# A nanobody against a Streptomyces RidA family protein

The target, a RidA family protein from an unclassified Streptomyces: MSDRITRINPRGLHETPGYHHITVVEAGRTAYLAGQCPLDEAGTVVGRGDHAAQAARVAANSLIALAAVGARPEDVVRSVIYVVSERTPVLSAVWKAFNASPLGPAFSTASTLLGVAQLGFTGQLVELDLTVALPA

The starting nanobody: EVQLQESGGGLVQAGGSLRLSCAASGSISGALITGWYRQAPGKQREVVAVIVSPDDPLYVDSVKGRFTISRDNAKNTVYLQMNSLKPEDTAVYYCNVWASGGTFYSEWGKGTLVTVSS

The predicted pose of the binder on its target:
């Protein structure tokens, strides 16, 4: 874990399912990733109708994006997960999939999980917004 | 739980090639992400290449064009063909296989050491 990053769960707040209530980052370079979408290299949405397949594509795309700036999932300091669904079991399944994936450490940080009506690409069901504290 | 065993590492001169293998103890045909990662001495583990289901490979820039990831579902084996090796490719290489339902994921194994001499 980076010496720049402190994760805190204060007493008096609920026990979380893996995220931390607070992430504190010391001064340094920060990368803001664009929302990661379930697109292939040609820009086509893959895994239509399939939340799990889209979560996998988003996780893989995010791994490549992090590597491009010399970062790892453990360097993520904020994550926001957008899921097209009105049903909490679907949101929970996407949360669990991300946490169990190779991107899993990215979700021990300050994290938000949202159900939304639509995302920006036709057929898109999942999007992931990551903020990264770059290694020194 | 699927167990993974990496092999194929060794000492090789710069410009040389190696092929790494990752034998799985069970079927990997349903995996959503299949990948190779590496950890250089004194550094943290980093992604090298992944296959996203059904069969779409992605590579980090430093290996694109030199490394090829592939999968043989009949043999439950994942491969990394490494060509044009450089000293900075020296690392312990690990494979990992993940499926959304949790039945294909594995803990990190011991890996296989690749040493590239100048």

The site is an alanine-rich helical face of the target, running from Ala52 to Ala67 and including Arg57, Leu63 and Ile64. Beside it, a second helix leads through Ala97 and Ala100 to a loop bearing Ser101 and Pro102.

All structures and effects on binding here are computed, not measured. Numbering is sequential along each chain rather than by an antibody scheme. Replacements are always in the binder and are made on the current lead, initially the starting nanobody.

## CDR2 and neighbouring loops along the helix

Trial 1 makes S53Q, where serine only grazes target Arg57. The variant is predicted to bind about equally well, so the current lead stays. Glutamine merely brushes target Ala53 and Arg57, probably too lightly to matter.

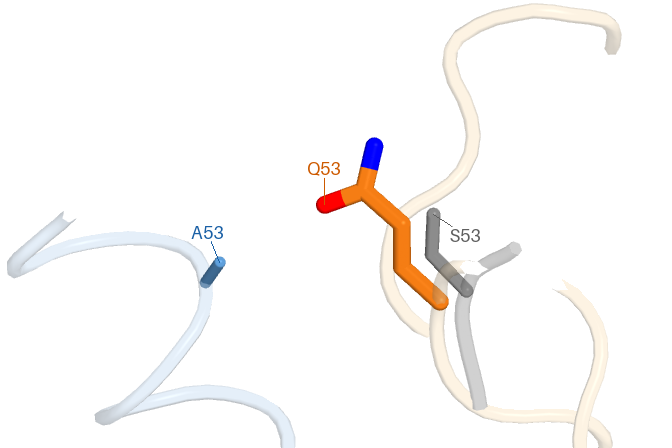
S53Q beside target Ala53, with old side chains gray, new ones orange and target residues blue. In every panel, a dashed line is a polar contact in that particular model; some don't hold up in repeat predictions, and the text doesn't count them.

Trial 2 combines V50T, S53D, D56K and L58F. Binder Val50 and Ser53 barely reach the target, Asp56 forms a salt bridge with target Arg57, and Leu58 rests on target Ala60 and Ile64. The variant behaves in the model as a severely compromised binder. No reliable pose emerges; lysine facing arginine is one possible cause.

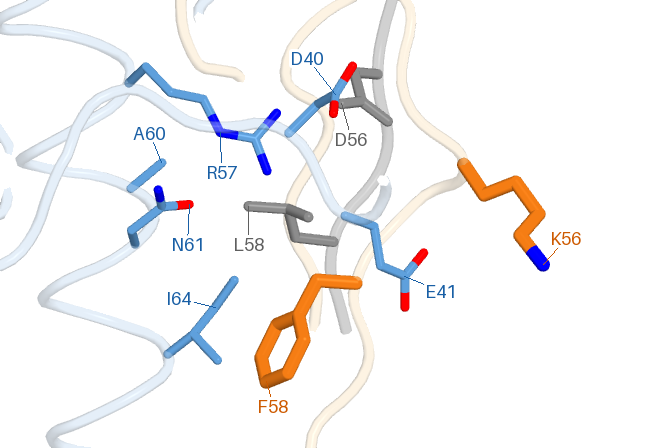
L58F and D56K near target Arg57, Ala60 and Ile64.

Trial 3 makes L32D, S53G, D56S and W98L. Besides the two CDR2 positions, this alters Leu32, on target Ala56, and Trp98, which spans target Ala56, Ala97 and Ala100 to Pro102. Affinity is predicted to fall sharply. The new Ser56 offers target Arg57 only a hydrogen bond, and Leu98 covers just target Ala100 and Ser101. Both losses may contribute.

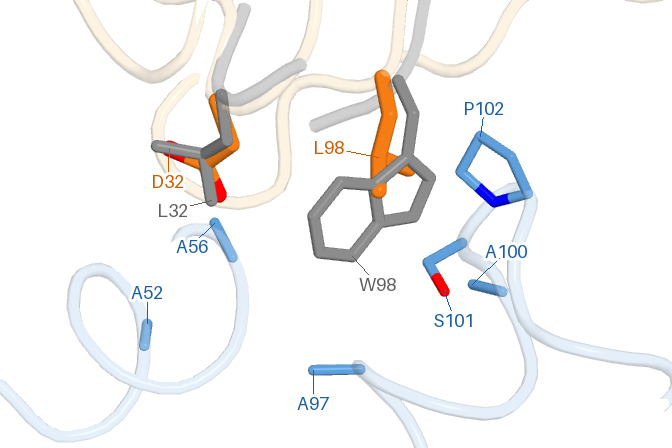
W98L and L32D near target Ala56, Ala100 and Pro102.

Trial 4 brings I33L, D56G, L58K and Y59F. Binder Ile33 lies on target Ala56 and Pro102, and Tyr59 skims target Ile64 beside Leu58. Our model suggests greatly hindered recognition. Binder Asp55 takes over the salt bridge to target Arg57, but Lys58 misses target Ala60 and binder Lys64 loses its salt bridge to target Glu41. The damage may be cumulative.

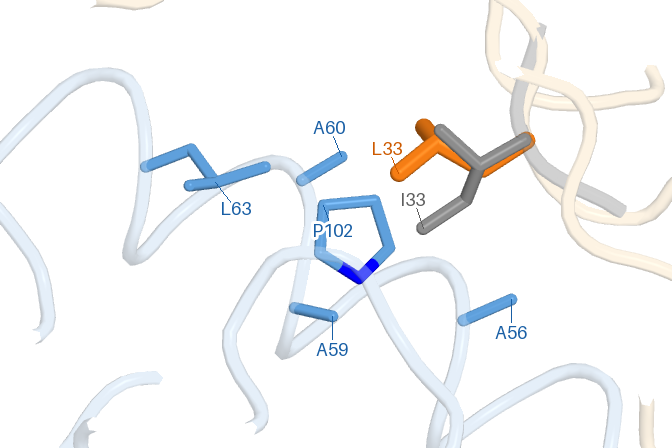
I33L among target Ala56, Ala60 and Pro102.

Trial 5 tries I33L, S53T, D56F and L58Y, at positions that contact target Ala56, Arg57, Ala60, Ile64 and Pro102. These are expected to leave a much weaker binder. With no dependable pose, lost charge and added bulk are only suspects.

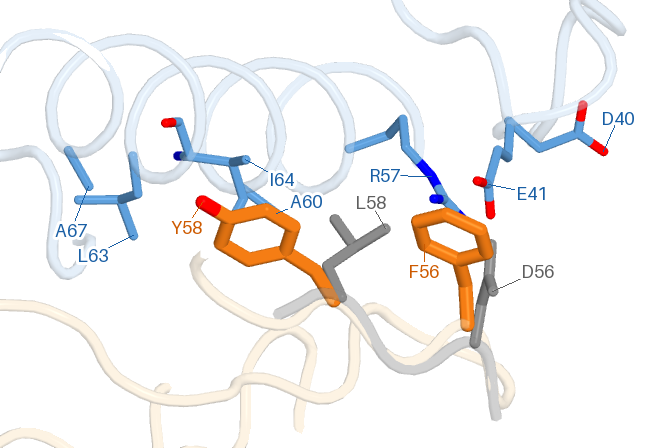
L58Y and D56F, laid onto the current lead's pose, near target Arg57, Ala60 and Ile64.

Trial 6 makes L58S alone, replacing the leucine on target Ala60 and Ile64. The variant is modelled as a compromised binder. Serine keeps target Ile64 and hydrogen-bonds to target Arg57, but both it and binder Val52 lose target Ala60. A polar contact apparently cannot repay the lost nonpolar cover.

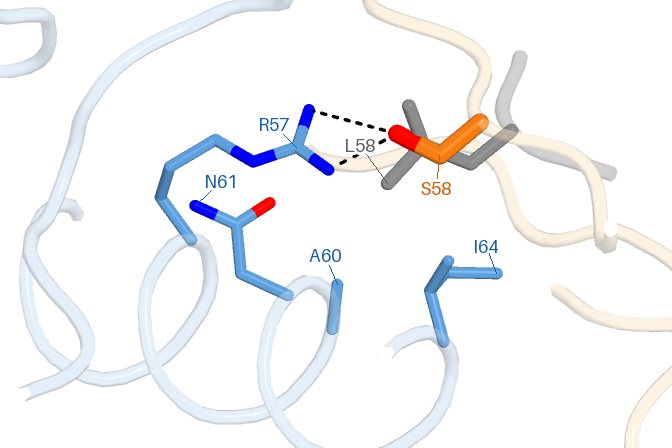
L58S beside target Arg57, Ala60 and Ile64.

Trial 7 combines V50M, V52Y, L58Y and S100Y. Binder Val52 sits on target Arg57 and Ala60, near Val50 and Leu58, while Ser100 grazes target Ala52. A large drop in affinity is predicted. The new Met50 and Tyr52 reach target Ile64, but the pose shifts, parting binder Ile33 from target Pro102 and binder Val47 from target Leu63. The combined bulk may be too much.

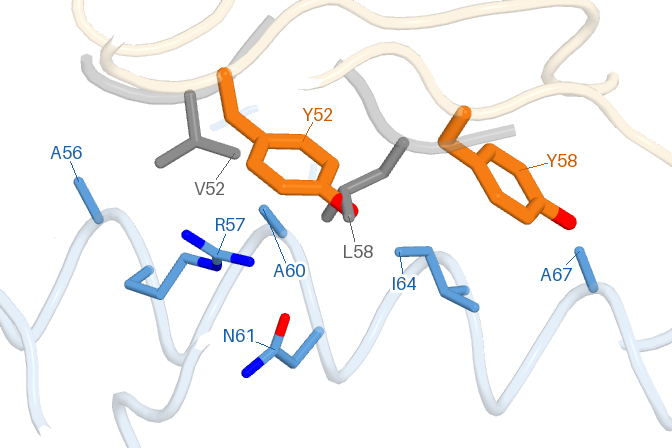
V52Y and L58Y against target Arg57, Ala60 and Ile64.

Trial 8 makes I33A, D56W, L58T and W98K, replacing the salt-bridging aspartate and three hydrophobic residues that cover both target helices. Our model suggests that recognition suffers badly. It finds no convincing pose, so individual effects cannot be separated.

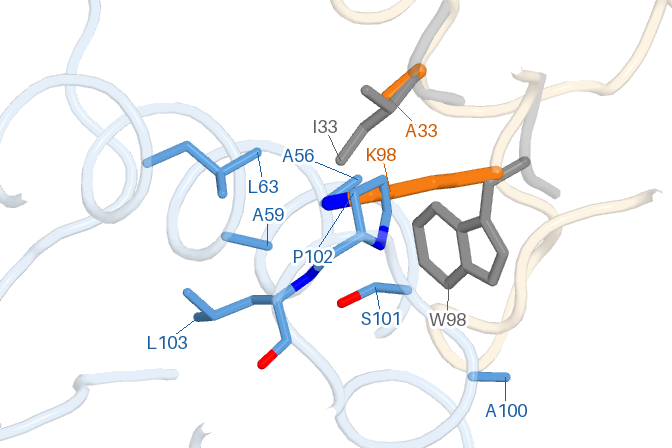
W98K and I33A, laid onto the current lead's pose, near target Ala56, Ala100 and Pro102.

Trial 9 makes V52E, where valine touches target Arg57 and Ala60. The swap is expected to weaken binding greatly. Glutamate gains a salt bridge and a hydrogen bond with target Arg57 but leaves target Ala60, and binder Asp56 no longer packs against the arginine. Stripping water from a charge here probably costs more than the pairing returns.

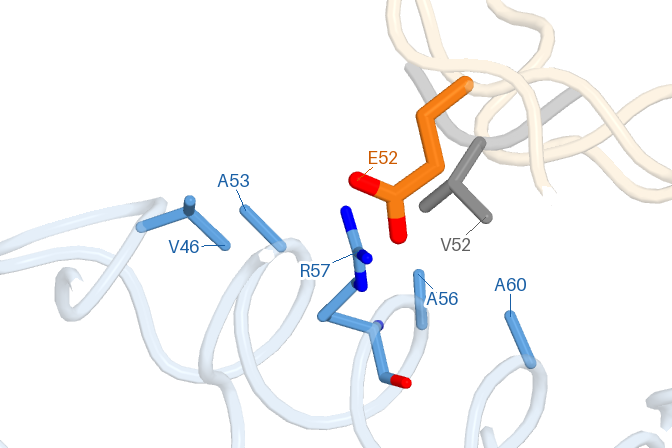
V52E near target Ala56, Arg57 and Ala60.

Trial 10 makes L58I, again at the leucine on target Ala60 and Ile64. The variant behaves as a poorer binder in the model. Isoleucine retains only target Ile64, and binder Val52 also loses target Ala60. The two side chains are equally large and hydrophobic, so shape likely matters.

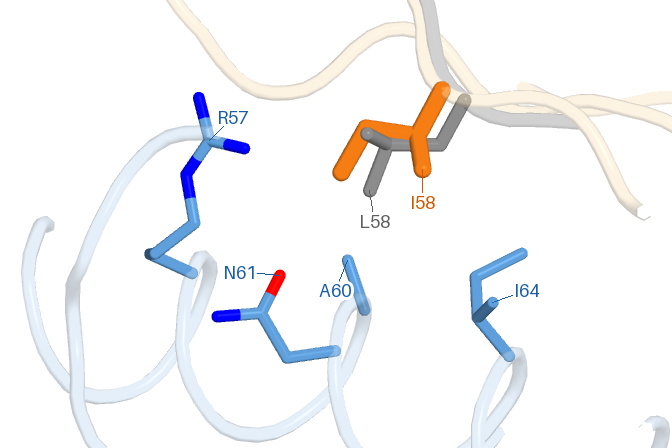
L58I beside target Ala60 and Ile64.

## CDR1 and CDR3 around target Ala56 and Pro102

Trial 11 makes I33W, replacing the isoleucine on target Ala56 and Pro102. This is predicted to reduce affinity. Tryptophan reaches target Ala59, Ala60, Leu63 and Pro102, but binder Leu32 and Val47 lose their packing and Trp98 its hydrogen bond to the target's Ala100 backbone. The ring seems to displace its neighbours.

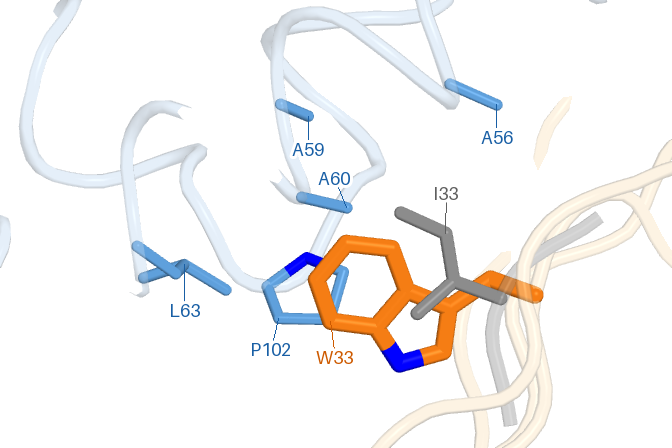
I33W among target Ala59, Ala60, Leu63 and Pro102.

Trial 12 makes I33N at that same isoleucine. Our model suggests enhanced recognition, and the variant becomes the current lead. Asparagine packs on target Ala56 and hydrogen-bonds to its backbone. Binder Tyr37 now covers target Pro102, and binder Phe104 settles on target Lys96 and Ala97. Both of those contacts also appear in unsuccessful variants, so the compact size and new hydrogen bond may matter more.

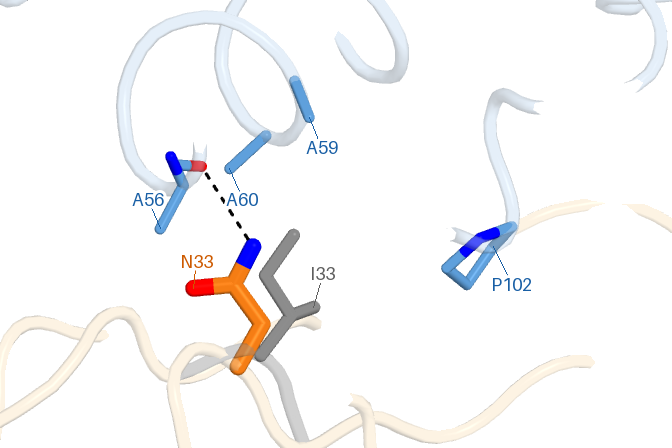
I33N near target Ala56 and Pro102.

Trial 13 combines N33G, W98L, F104Q and S106Y. Binder Asn33 holds target Ala56, Trp98 and Phe104 span both target helices, and Ser106 brushes the target's Pro102 loop. The result is expected to be a far weaker binder. Gly33, Gln104 and Tyr106 make little or no contact, and Leu98 keeps to target Ala60 and Pro102. Losing two aromatic rings plausibly contributes.

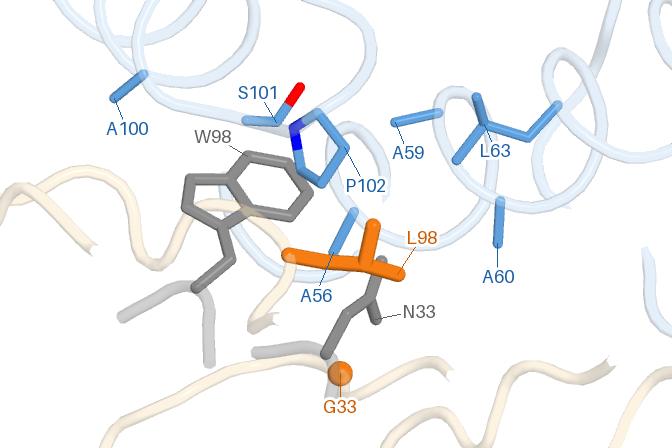
W98L and N33G near target Ala56, Ala60 and Pro102.

## Across the face, from target Arg57 to Ala100

Trial 14 makes D56E, lengthening the acid paired with target Arg57. The variant is modelled as an inferior binder. The salt bridge survives, but glutamate comes close to target Asp40, which probably repels it.

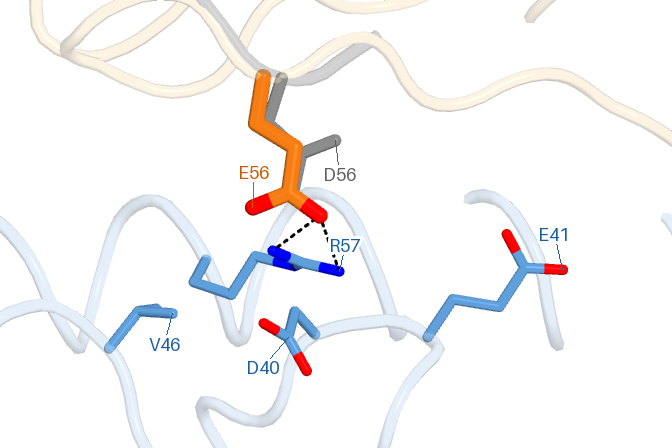
D56E near target Asp40 and Arg57.

Trial 15 brings V52E, W98F, F104S and S106I. Binder Val52 now rests on target Ala56 and Arg57, Trp98 and Phe104 share target Ala97, and Ser106 barely touches the target. Affinity is predicted to drop steeply. Glu52 pairs with target Arg57, Phe98 covers less than tryptophan, and Ser104 keeps only target Ala97. V52E, already costly alone, is a likely contributor.

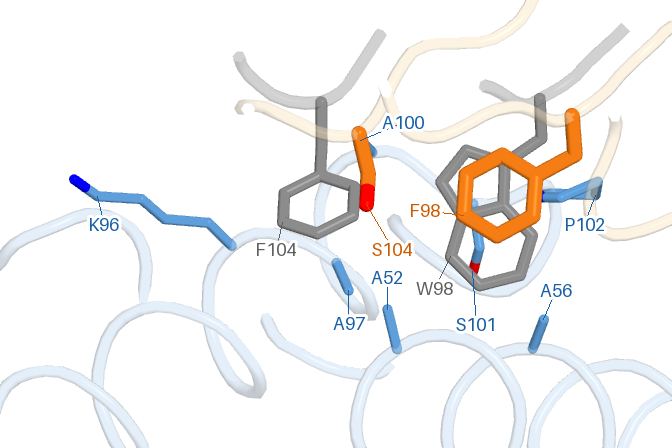
W98F and F104S near target Lys96, Ala97 and Ala100.

Trial 16 makes L58K, where leucine now touches target Arg57, Ala60 and Ile64. Our model suggests hindered recognition. Lysine keeps only target Ile64. Like serine and isoleucine, it leaves target Ala60, suggesting that this contact matters.

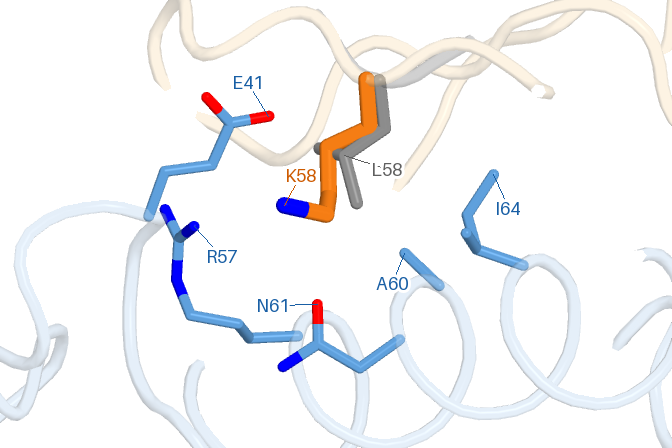
L58K beside target Arg57, Ala60 and Ile64.

Trial 17 combines N33I, S53V, W98F and T103E. Binder Asn33 hydrogen-bonds to target Ala56, Trp98 lies between the target's helices, and Ser53 and Thr103 make no steady contact. These swaps are expected to give a stronger binder, which becomes the current lead. The restored Ile33 covers target Ala56 and Ala60, Val53 gains target Ala53, and Phe98 lies on target Ala97 and Ala100 to Pro102. Binder Ser106 hydrogen-bonds to the target's Ala100 backbone, while Glu103 has no steady partner. Better nonpolar fit may explain the gain, but no single replacement can claim it.

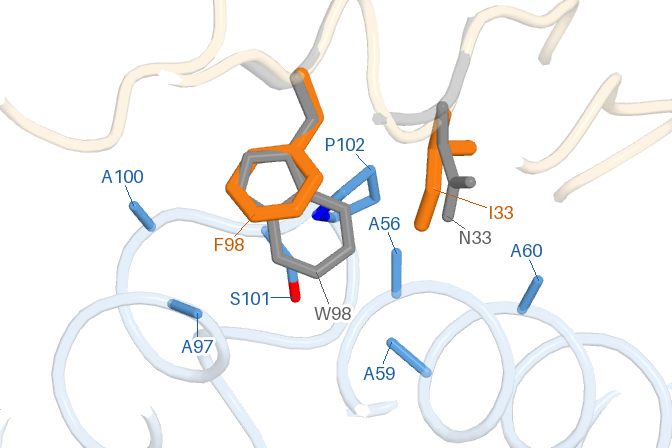
W98F and N33I near target Ala56, Ala60, Ala97 and Pro102.

## The whole interface

The best design overall comes from trial 17. It carries S53V, W98F and T103E relative to the start and is predicted to bind far better, with a confidently modelled interface.

Its sequence: EVQLQESGGGLVQAGGSLRLSCAASGSISGALITGWYRQAPGKQREVVAVIVVPDDPLYVDSVKGRFTISRDNAKNTVYLQMNSLKPEDTAVYYCNVFASGGEFYSEWGKGTLVTVSS

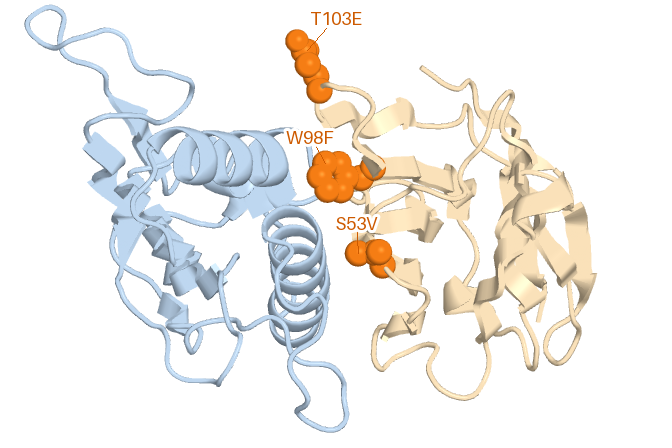
The final complex, with the target pale blue, the binder pale orange and side chains that differ from the start as orange spheres.

The predictions favor close, mostly nonpolar cover of the target's alanines. In the binder, that means leucine at 58 over target Ala60 and Ile64, valine at 52, and isoleucine or asparagine at 33 against target Ala56. Aromatic rings at binder 98 and 104 cover the second helix, with Tyr37 on target Pro102, although these and Val53 are never tested singly. Target Arg57 is best met by the short aspartate at binder 56.

The predictions argue against glutamate at binder 52 or 56, tryptophan at 33, and even a conservative replacement of Leu58. A new polar contact does not appear to justify uncovering target Ala60.